# Antibody mutations against a YciI family protein

The target is a YciI family protein from Telluribacter: MLYVIHAYDYTDEQALQRRLEVRPQHLETVRQLKADGHFVIGGALLSPDDQMIGSMMVVDFADETSLRQWLDHDPYVQGRVWEKIDVKPFREAKV

The starting antibody Fv is: VH: QVQLQQSGAELVKPGASVKLSCKASGYTSDKAIVNWVRQRPEQGLEWIGWILTFAGLTQYNEKFKGKATLTTDTSSSTAYMQLSRLTSEDSAVYFCARIDVETTEHYWGQGTLVTVSA VL: DIVMTQSPATLSVTPGDRVSLSCRASQSVEVFLHWYQQKSHESPRLLIKYASTLESGIPSRFSGSGSGSDFTLSINSVEPEDVGVYYCQNVEEYPFTFGAGTKLELK

Structure prediction before any mutation:
């Protein structure tokens, strides 16, 4: 089943620095997810001045429980980058 | 006071292996990224790879794949680098650099001299 | 590999001078660039991360600017203890290559 994930970063003065410091490691987890066939699309959400403030991903998991267990190990969760993670079932529009 | 203590100097013959250590002390968290960097005589700095202490993830400079192996022991706050099949071109000072993922602070060890001599 | 080109190779200065050190990347690294200082017989020390962010404990006379492929480290009033070699590092794309360094020395 597809899920859309909107992750919202912390907003304290050090939040962007925490994201930047673990970003290479987060991308490595995403590369592994893509290699396993579970990643559709994703990237950073940007502020109007082009700074990373969150993330969006569309992923394929068996259920939300397994997805949230996987997310708990993400470097952005463990490194206090993502404050809130919104997960919704997702259906791609045919266009 | 956060400190990184690296293992002592190594003098080895060509073809040998060594295991270097980098121990952190004074930390309140064991969540870190540990980078390893080589500096050969009269030369600059070369990035070897990183290891994430809390997720078992590594990445290597392609030049060092098969040469370097990075591991950690979280119970002792120690990162390790094993260097294999050493040649005289591997004679260098090897640094560890630790990034605390919560404070974003960077710390460097004092370096370990490895000398490969016939 | 991304090649990091630093200039000048050596810079001779008088205390109090304002100096600028250049680092150019062979392709864009956006803001993913660090600056380090290495004094004789010491470990490198991080000065500036992500092009312009001053590391904790680093004197405010150091600043970084630039994005993309052209970067500058500035020292607005050089002090005698600033003698050493300055390196830039790409942290955007593997391998995370360093420049060859700029040696800062006193006249």
């Amino acid at each position: 089943m597809l899920y859309v994930i909107h992750a919202y970063d912390y907003t304290d003065e050090q939040a962007l620095q925490r994201r930047l410091e673990v970003r290479p490691q987060h991308l490595e987890t995403v590369r592994q997810l893509k290699a396993d066939g579970h990643f559709v699309i994703g990237g950073a959400l940007l502020s109007p001045d082009d700074q990373m403030i969150g993330s969006m991903m569309v992923v394929d998991f068996a259920d939300e429980t397994s997805l949230r267990q996987w997310l708990d190990h993400d470097p952005y969760v463990q490194g206090r980058v993502w404050e809130k993670i919104d997960v919704k079932p997702f259906r791609e529009a045919k266009v | 006071q956060v400190q990184l203590q690296q293992s002592g100097a190594e003098l080895v013959k060509p073809g040998a292996s060594v295991k270097l250590s980098c121990k952190a002390s004074g930390y309140t968290s064991d969540k870190a990224i540990v980078n390893w960097v080589r500096q050969r005589p009269e030369q600059g700095l070369e990035w070897i790879g990183w290891i994430l202490t809390f997720a078992g993830l590594t990445q290597y400079n392609e030049k060092f794949k098969g040469k370097a192996t990075l591991t950690t022991d979280t119970s002792s706050s120690t990162a390790y680098m094993q260097l294999s099949r050493l040649t005289s071109e591997d004679s260098a000072v090897y640094f560890c650099a630790r990034i605390d993922v919560e404070t974003t602070e960077h710390y460097w060890g004092q370096g370990t001299l490895v000398t490969v001599s016939a | 590999d991304i090649v990091m080109t630093q200039s000048p190779a050596t810079l001779s200065v008088t205390p109090g001078d304002r100096v600028s050190l250049s680092c150019r990347a062979s392709q864009s690294v956006e803001v993913f660039l660090h600056w380090y200082q290495q004094k004789s017989h010491e470990s490198p020390r991080l000065l500036i991360k992500y092009a312009s962010t001053l590391e904790s404990g680093i004197p405010s006379r150091f600043s970084g600017s630039g994005s993309g492929s052209d970067f500058t480290l500035s020292i607005n009033s050089v002090e005698p203890e600033d003698v050493g070699v300055y390196y830039c590092q790409n942290v955007e794309e593997y391998p995370f290559t360093f420049g060859a360094g700029t040696k800062l020395e006193l006249k």

The site centres on a target helix running through Gln17, Leu20, Glu21, Gln25 and Glu28, beside a second stretch containing Pro75 and Gln78. The heavy chain spans both, while the light chain gathers around Gln17 to Pro24. Numbering is sequential along each chain, and residues without a chain label belong to the target.

All structures and binding outcomes here are computed, not measured. Each mutant is built on and compared with the baseline, the best design so far, which changes only where stated.

## 1. Heavy-chain 106 and light-chain 53

Predicted binding after heavy-chain His106→Tyr + light-chain Thr53→Gln is weaker. The CDR-H3 histidine packs against Glu21 and hydrogen-bonds to it, whereas tyrosine finds no stable contact. Light-chain position 53 only grazes Gln17 either way, so the lost histidine contact is the likelier cause.

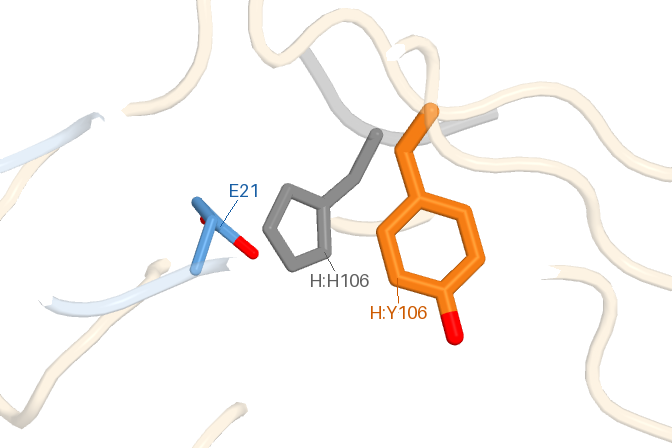
Heavy-chain His106→Tyr beside Glu21, with the old side chain gray, the new one orange and target residues blue. In every panel, a dashed line is a polar contact in that particular model; the text counts only contacts that most of the models share.

## 2. Heavy-chain 55

Judged against the baseline, the heavy-chain Ala55→Leu mutant's modelled hold on the target is firmer. Alanine at this CDR-H2 position makes no lasting contact. Leucine reaches the rings of His73 and Pro75, probably burying surface that a methyl group leaves exposed. This mutant becomes the baseline.

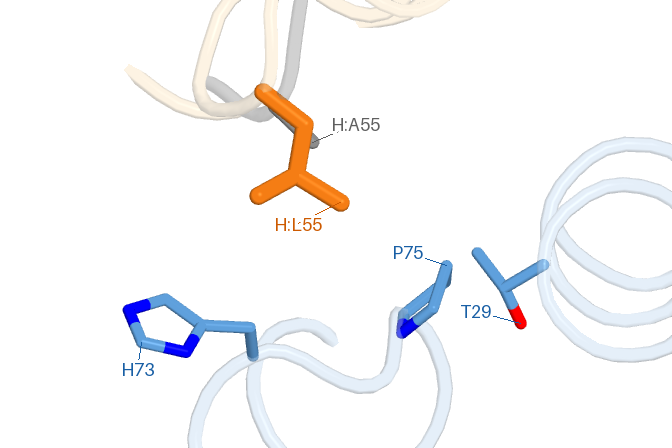
Heavy-chain Ala55→Leu with Thr29, His73 and Pro75.

## 3. Light-chain 50

In this model, light-chain Tyr50→Ala appears to leave the antibody worse at binding the target. The CDR-L2 tyrosine packs on Leu20 and Glu21, hydrogen-bonding to their backbone and to the Glu21 side chain. Alanine merely brushes Gln17 and Leu20, and some heavy-chain contacts with Pro75 and Gln78 also disappear. The tyrosine may help seat the whole antibody.

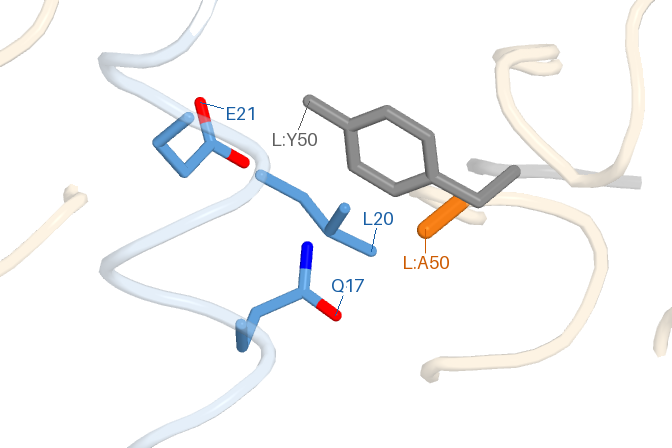
Light-chain Tyr50→Ala with Gln17, Leu20 and Glu21.

## 4. Light-chain 31 and 94

When light-chain Val31→Phe + Tyr94→Ala is introduced, predicted binding improves. The CDR-L1 phenylalanine packs on Leu20, which valine does not steadily reach, and neighbouring light-chain Phe32 gains contact with Arg23. The CDR-L3 tyrosine gives up only glancing contact with Pro24 and Arg31. Covering hydrophobic Leu20 plausibly helps, though neither mutation is tested alone. Both are carried forward.

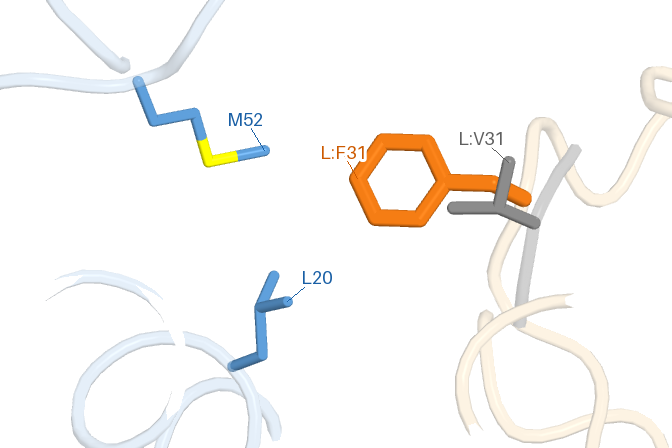
Light-chain Val31→Phe with Leu20 and Met52.

## 5. Heavy-chain 56 and light-chain 55

The computed affinity conferred by heavy-chain Gly56→Pro + light-chain Glu55→Val exceeds that of the baseline. Neither position steadily touches the target before or after, so direct contacts offer no explanation. Elsewhere, heavy-chain Leu55 gains Gln78, heavy-chain Leu57 gains Gln25, and heavy-chain Glu102 forms a salt bridge with Arg80, while heavy-chain Leu52 loses Pro75. Proline might stiffen CDR-H2 in a useful shape. Both mutations join the baseline.

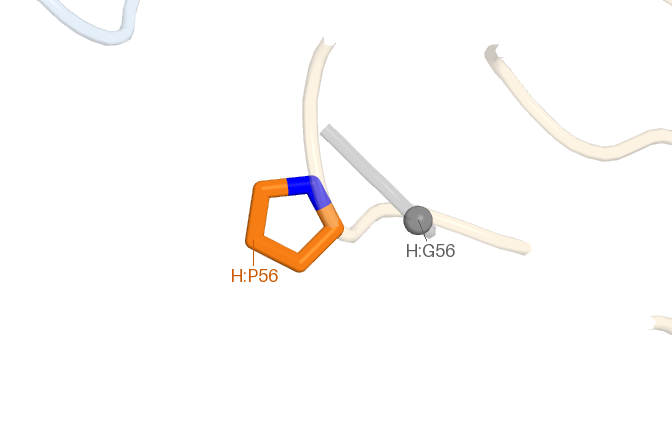
Heavy-chain Gly56→Pro, with no target residue close enough to draw.

## 6. Heavy-chain 102 and light-chain 32

Modelled engagement of the target by the heavy-chain Glu102→Trp + light-chain Phe32→Gln mutant wanes. Tryptophan packs on Gly79 and Arg80 but cannot replace the glutamate's salt bridge. Glutamine only skims Leu20, where phenylalanine lies against both Leu20 and Arg23. Either loss could be responsible.

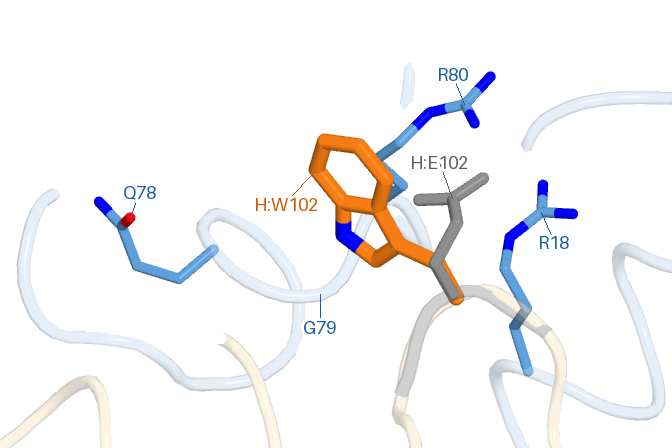
Heavy-chain Glu102→Trp with Arg18, Gln78, Gly79 and Arg80.

## 7. Heavy-chain 33 and 106

Binding after heavy-chain Ile33→His + His106→Ile is predicted to be weaker. The new CDR-H1 histidine hydrogen-bonds to Glu21 and keeps Gln25, but gives up Val22. Isoleucine at heavy-chain 106 makes no stable contact. Light-chain Lys49 and Tyr50 lose their bonds to the Glu21 side chain, and the Arg80 salt bridge goes. A new partner for Glu21 seems poor compensation for its established ones.

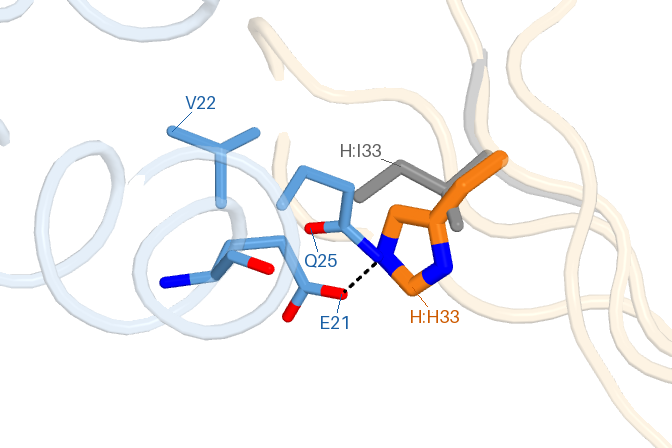
Heavy-chain Ile33→His with Glu21, Val22 and Gln25.

## 8. Heavy-chain 31 and light-chain 32

Against the baseline, the heavy-chain Lys31→Ile + light-chain Phe32→Gln mutant's predicted hold is looser. Lysine hydrogen-bonds to the side chain and backbone of Gln78, which nonpolar isoleucine hardly reaches. Glutamine again forfeits the packing on Leu20 and Arg23, and light-chain Phe31 loses Leu20 too. Both mutants with this glutamine decline, which suggests the ring matters without isolating it.

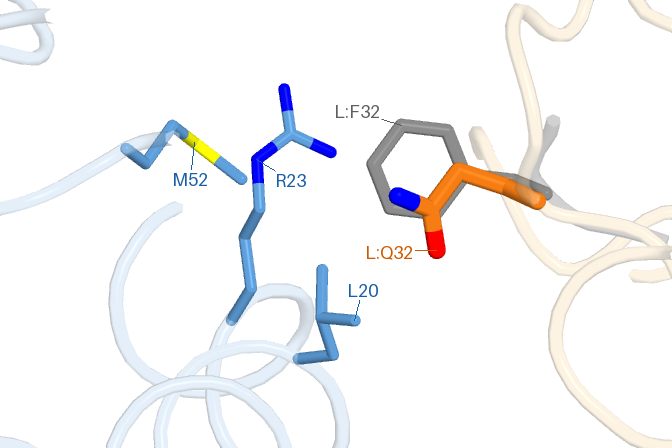
Light-chain Phe32→Gln with Leu20, Arg23 and Met52.

## 9. Heavy-chain 50

In this model, heavy-chain Trp50→His appears to make the antibody far worse at binding. The CDR-H2 tryptophan lies across Gln25 and Glu28. Histidine keeps Gln25 and adds a hydrogen bond to it, but loses Glu28. Heavy-chain Leu57 lets go of both residues, and the salt bridge from light-chain Glu92 to Arg23 breaks. The broad indole probably supports packing that a smaller polar ring cannot.

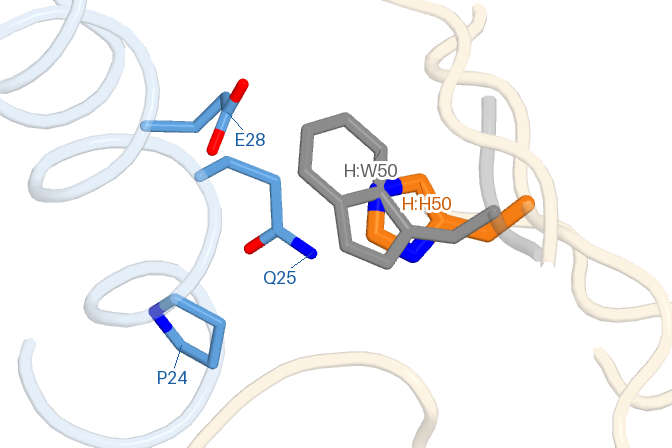
Heavy-chain Trp50→His with Pro24, Gln25 and Glu28.

## 10. Heavy-chain 55 and 104

With heavy-chain Leu55→Met + Thr104→Ser introduced, computed binding declines. Methionine retains His73 and Pro75 but not Gln78. Serine, lacking threonine's methyl group, keeps Glu21 but loses Gln17 and Arg18. Both mutations are conservative, yet each thins the packing, which may explain the drop.

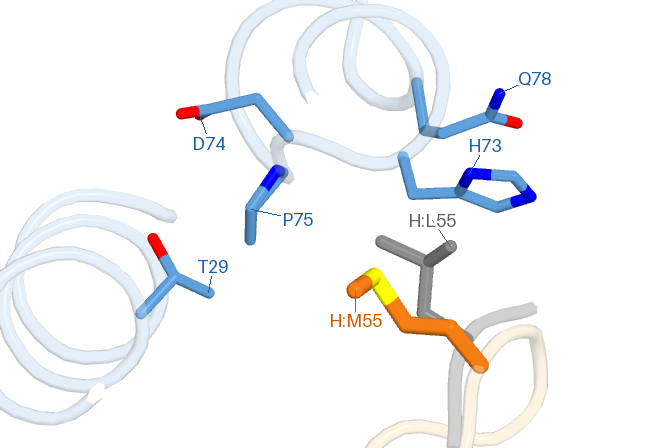
Heavy-chain Leu55→Met with Thr29, His73, Asp74, Pro75 and Gln78.

## 11. Heavy-chain 55 and light-chain 50

The predicted affinity of heavy-chain Leu55→Pro + light-chain Tyr50→Gly trails far behind the baseline's. Proline keeps only His73, and glycine surrenders the tyrosine's packing and hydrogen bonds at Leu20 and Glu21. Other heavy-chain contacts shift around Gln78 and drop away at Gln25 and Glu28. Weakening both ends of the site together may account for the large loss.

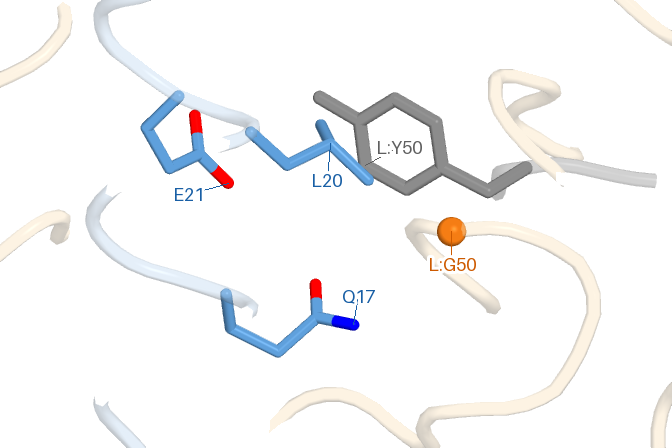
Light-chain Tyr50→Gly with Gln17, Leu20 and Glu21.

## 12. Heavy-chain 57 and light-chain 96

Computed engagement by the heavy-chain Leu57→Thr + light-chain Phe96→Trp mutant falls. Leucine packs along Gln25 and Glu28, while the shorter threonine only grazes Glu28 and Thr29. Either CDR-L3 aromatic rests on Pro24. The visible loss is the leucine's, though a cost from the bulkier tryptophan remains possible.

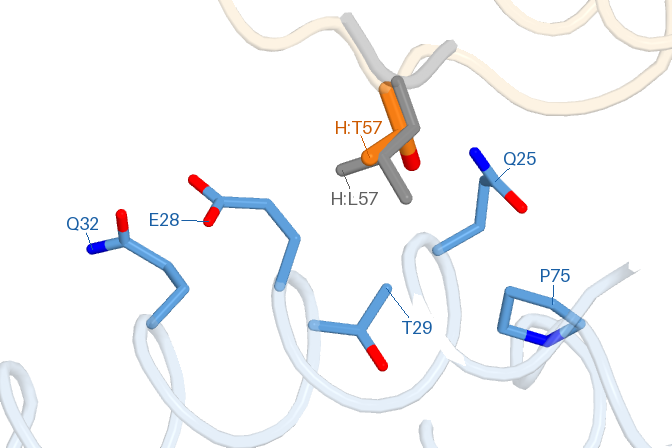
Heavy-chain Leu57→Thr with Gln25, Glu28, Thr29, Gln32 and Pro75.

## 13. Heavy-chain 50 and 55

Modelled binding after heavy-chain Trp50→Asn + Leu55→Asn is weaker. The first asparagine scarcely reaches Gln25 and loses Glu28. The second trades leucine's packing for hydrogen bonds to Gln78 and the His73 backbone, and neighbouring contacts rearrange. Small polar groups again seem to be poor substitutes, although the contacts do not explain why this drop is milder than with heavy-chain Trp50→His alone.

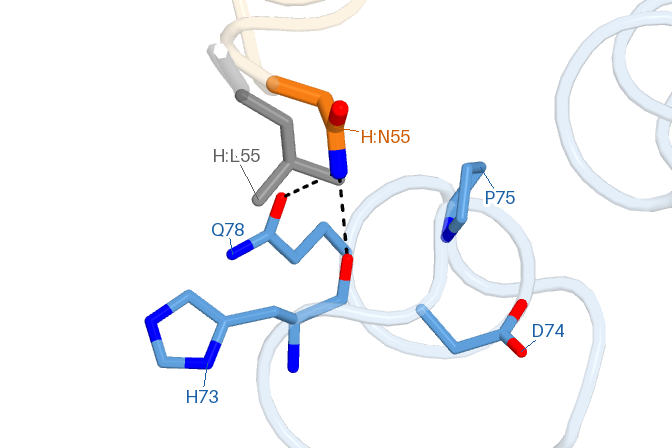
Heavy-chain Leu55→Asn with His73, Asp74, Pro75 and Gln78.

## 14. Light-chain 49 and 50

Compared with the baseline, the light-chain Lys49→Val + Tyr50→Leu mutant is expected to hold the target more loosely. Valine removes the framework lysine's salt bridge to Glu21. Leucine still packs on Leu20 but lacks the tyrosine's hydrogen bonds. CDR-H3 also loses some packing on Glu21 and its Arg80 salt bridge. Nonpolar side chains appear ill suited to this carboxylate.

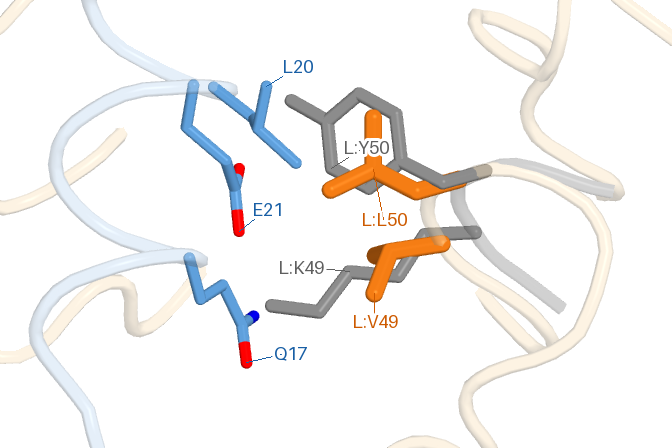
Light-chain Lys49→Val + Tyr50→Leu with Gln17, Leu20 and Glu21.

## 15. Heavy-chain 101

In this model, heavy-chain Val101→Ser leaves the antibody about as good at binding as before. The CDR-H3 valine packs on Val22 and Gly79, while serine only brushes these and Arg18. That packing apparently contributes little, and the baseline keeps valine.

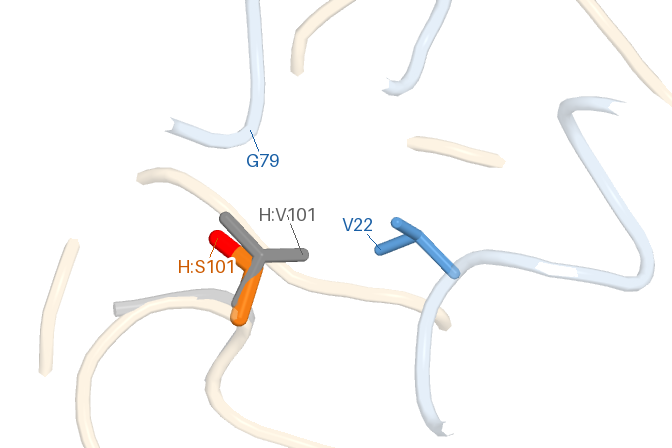
Heavy-chain Val101→Ser with Val22 and Gly79.

## 16. Heavy-chain 52 and light-chain 50

When heavy-chain Leu52→Phe + light-chain Tyr50→Ser is introduced, predicted binding declines. Phenylalanine exchanges leucine's Gln25 contact for Pro75, and heavy-chain Leu57 loses Glu28. Serine has a hydroxyl but makes none of the tyrosine's hydrogen bonds and hardly touches Leu20. The hydroxyl probably needs the ring to carry it within reach.

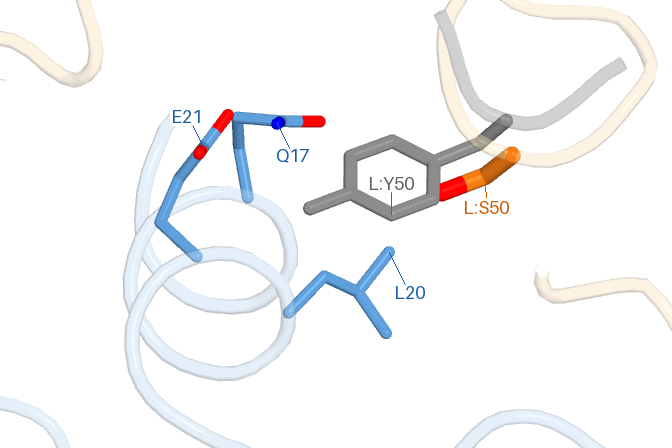
Light-chain Tyr50→Ser with Gln17, Leu20 and Glu21.

## 17. Heavy-chain 52 and light-chain 32

The modelled affinity conferred by heavy-chain Leu52→Tyr + light-chain Phe32→Pro falls far below the baseline's. Tyrosine keeps Gln25 and adds Pro75, but other heavy-chain contacts with Gln25 and Gln78 disappear. Proline abandons Leu20 and Arg23, although light-chain Phe31 picks up Arg23 and Met52. Crowding in CDR-H2 and a reshaped CDR-L1 could both contribute.

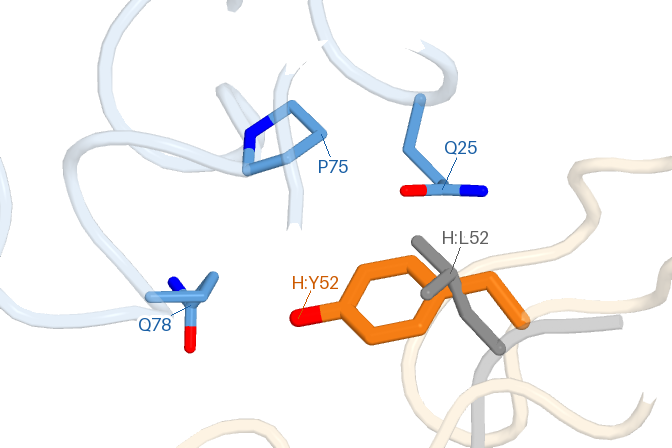
Heavy-chain Leu52→Tyr with Gln25, Pro75 and Gln78.

## What the predictions favor

The best design is mutant 5, which carries heavy-chain Ala55→Leu + Gly56→Pro and light-chain Val31→Phe + Glu55→Val + Tyr94→Ala. It is predicted to bind far better than the start, with a confidently modelled interface.

Its sequence is: VH: QVQLQQSGAELVKPGASVKLSCKASGYTSDKAIVNWVRQRPEQGLEWIGWILTFLPLTQYNEKFKGKATLTTDTSSSTAYMQLSRLTSEDSAVYFCARIDVETTEHYWGQGTLVTVSA VL: DIVMTQSPATLSVTPGDRVSLSCRASQSVEFFLHWYQQKSHESPRLLIKYASTLVSGIPSRFSGSGSGSDFTLSINSVEPEDVGVYYCQNVEEAPFTFGAGTKLELK

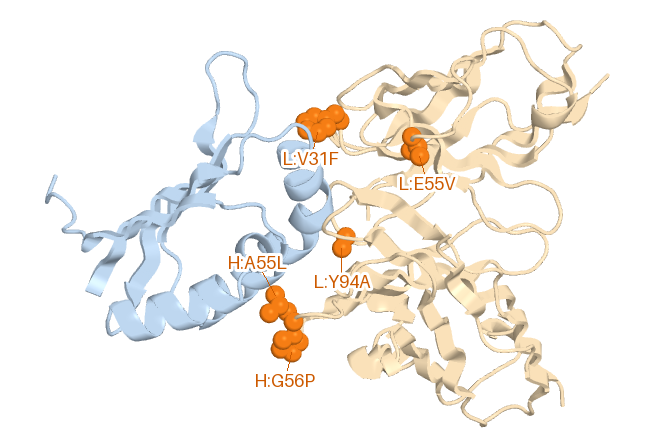
The final complex, with the target pale blue, the antibody pale orange and side chains that differ from the start as orange spheres.

The predictions favor surrounding Glu21 with polar partners: light-chain Tyr50 and Lys49, and heavy-chain His106. They also favor broad packing, with heavy-chain Trp50 and Leu57 across Gln25 and Glu28, heavy-chain Leu55 against His73, Pro75 and Gln78, and light-chain Phe31 and Phe32 over Leu20. Heavy-chain Lys31 at Gln78 and Glu102 at Arg80 look worth keeping, while heavy-chain 101 tolerates serine.

Single mutations support heavy-chain Trp50, heavy-chain Leu55 and light-chain Tyr50 most directly; the other preferences are inferred from pairs. The predictions argue against shrinking the interface aromatics, stripping Glu21 of its partners, or trading large packing side chains for small polar ones, even when a new hydrogen bond appears.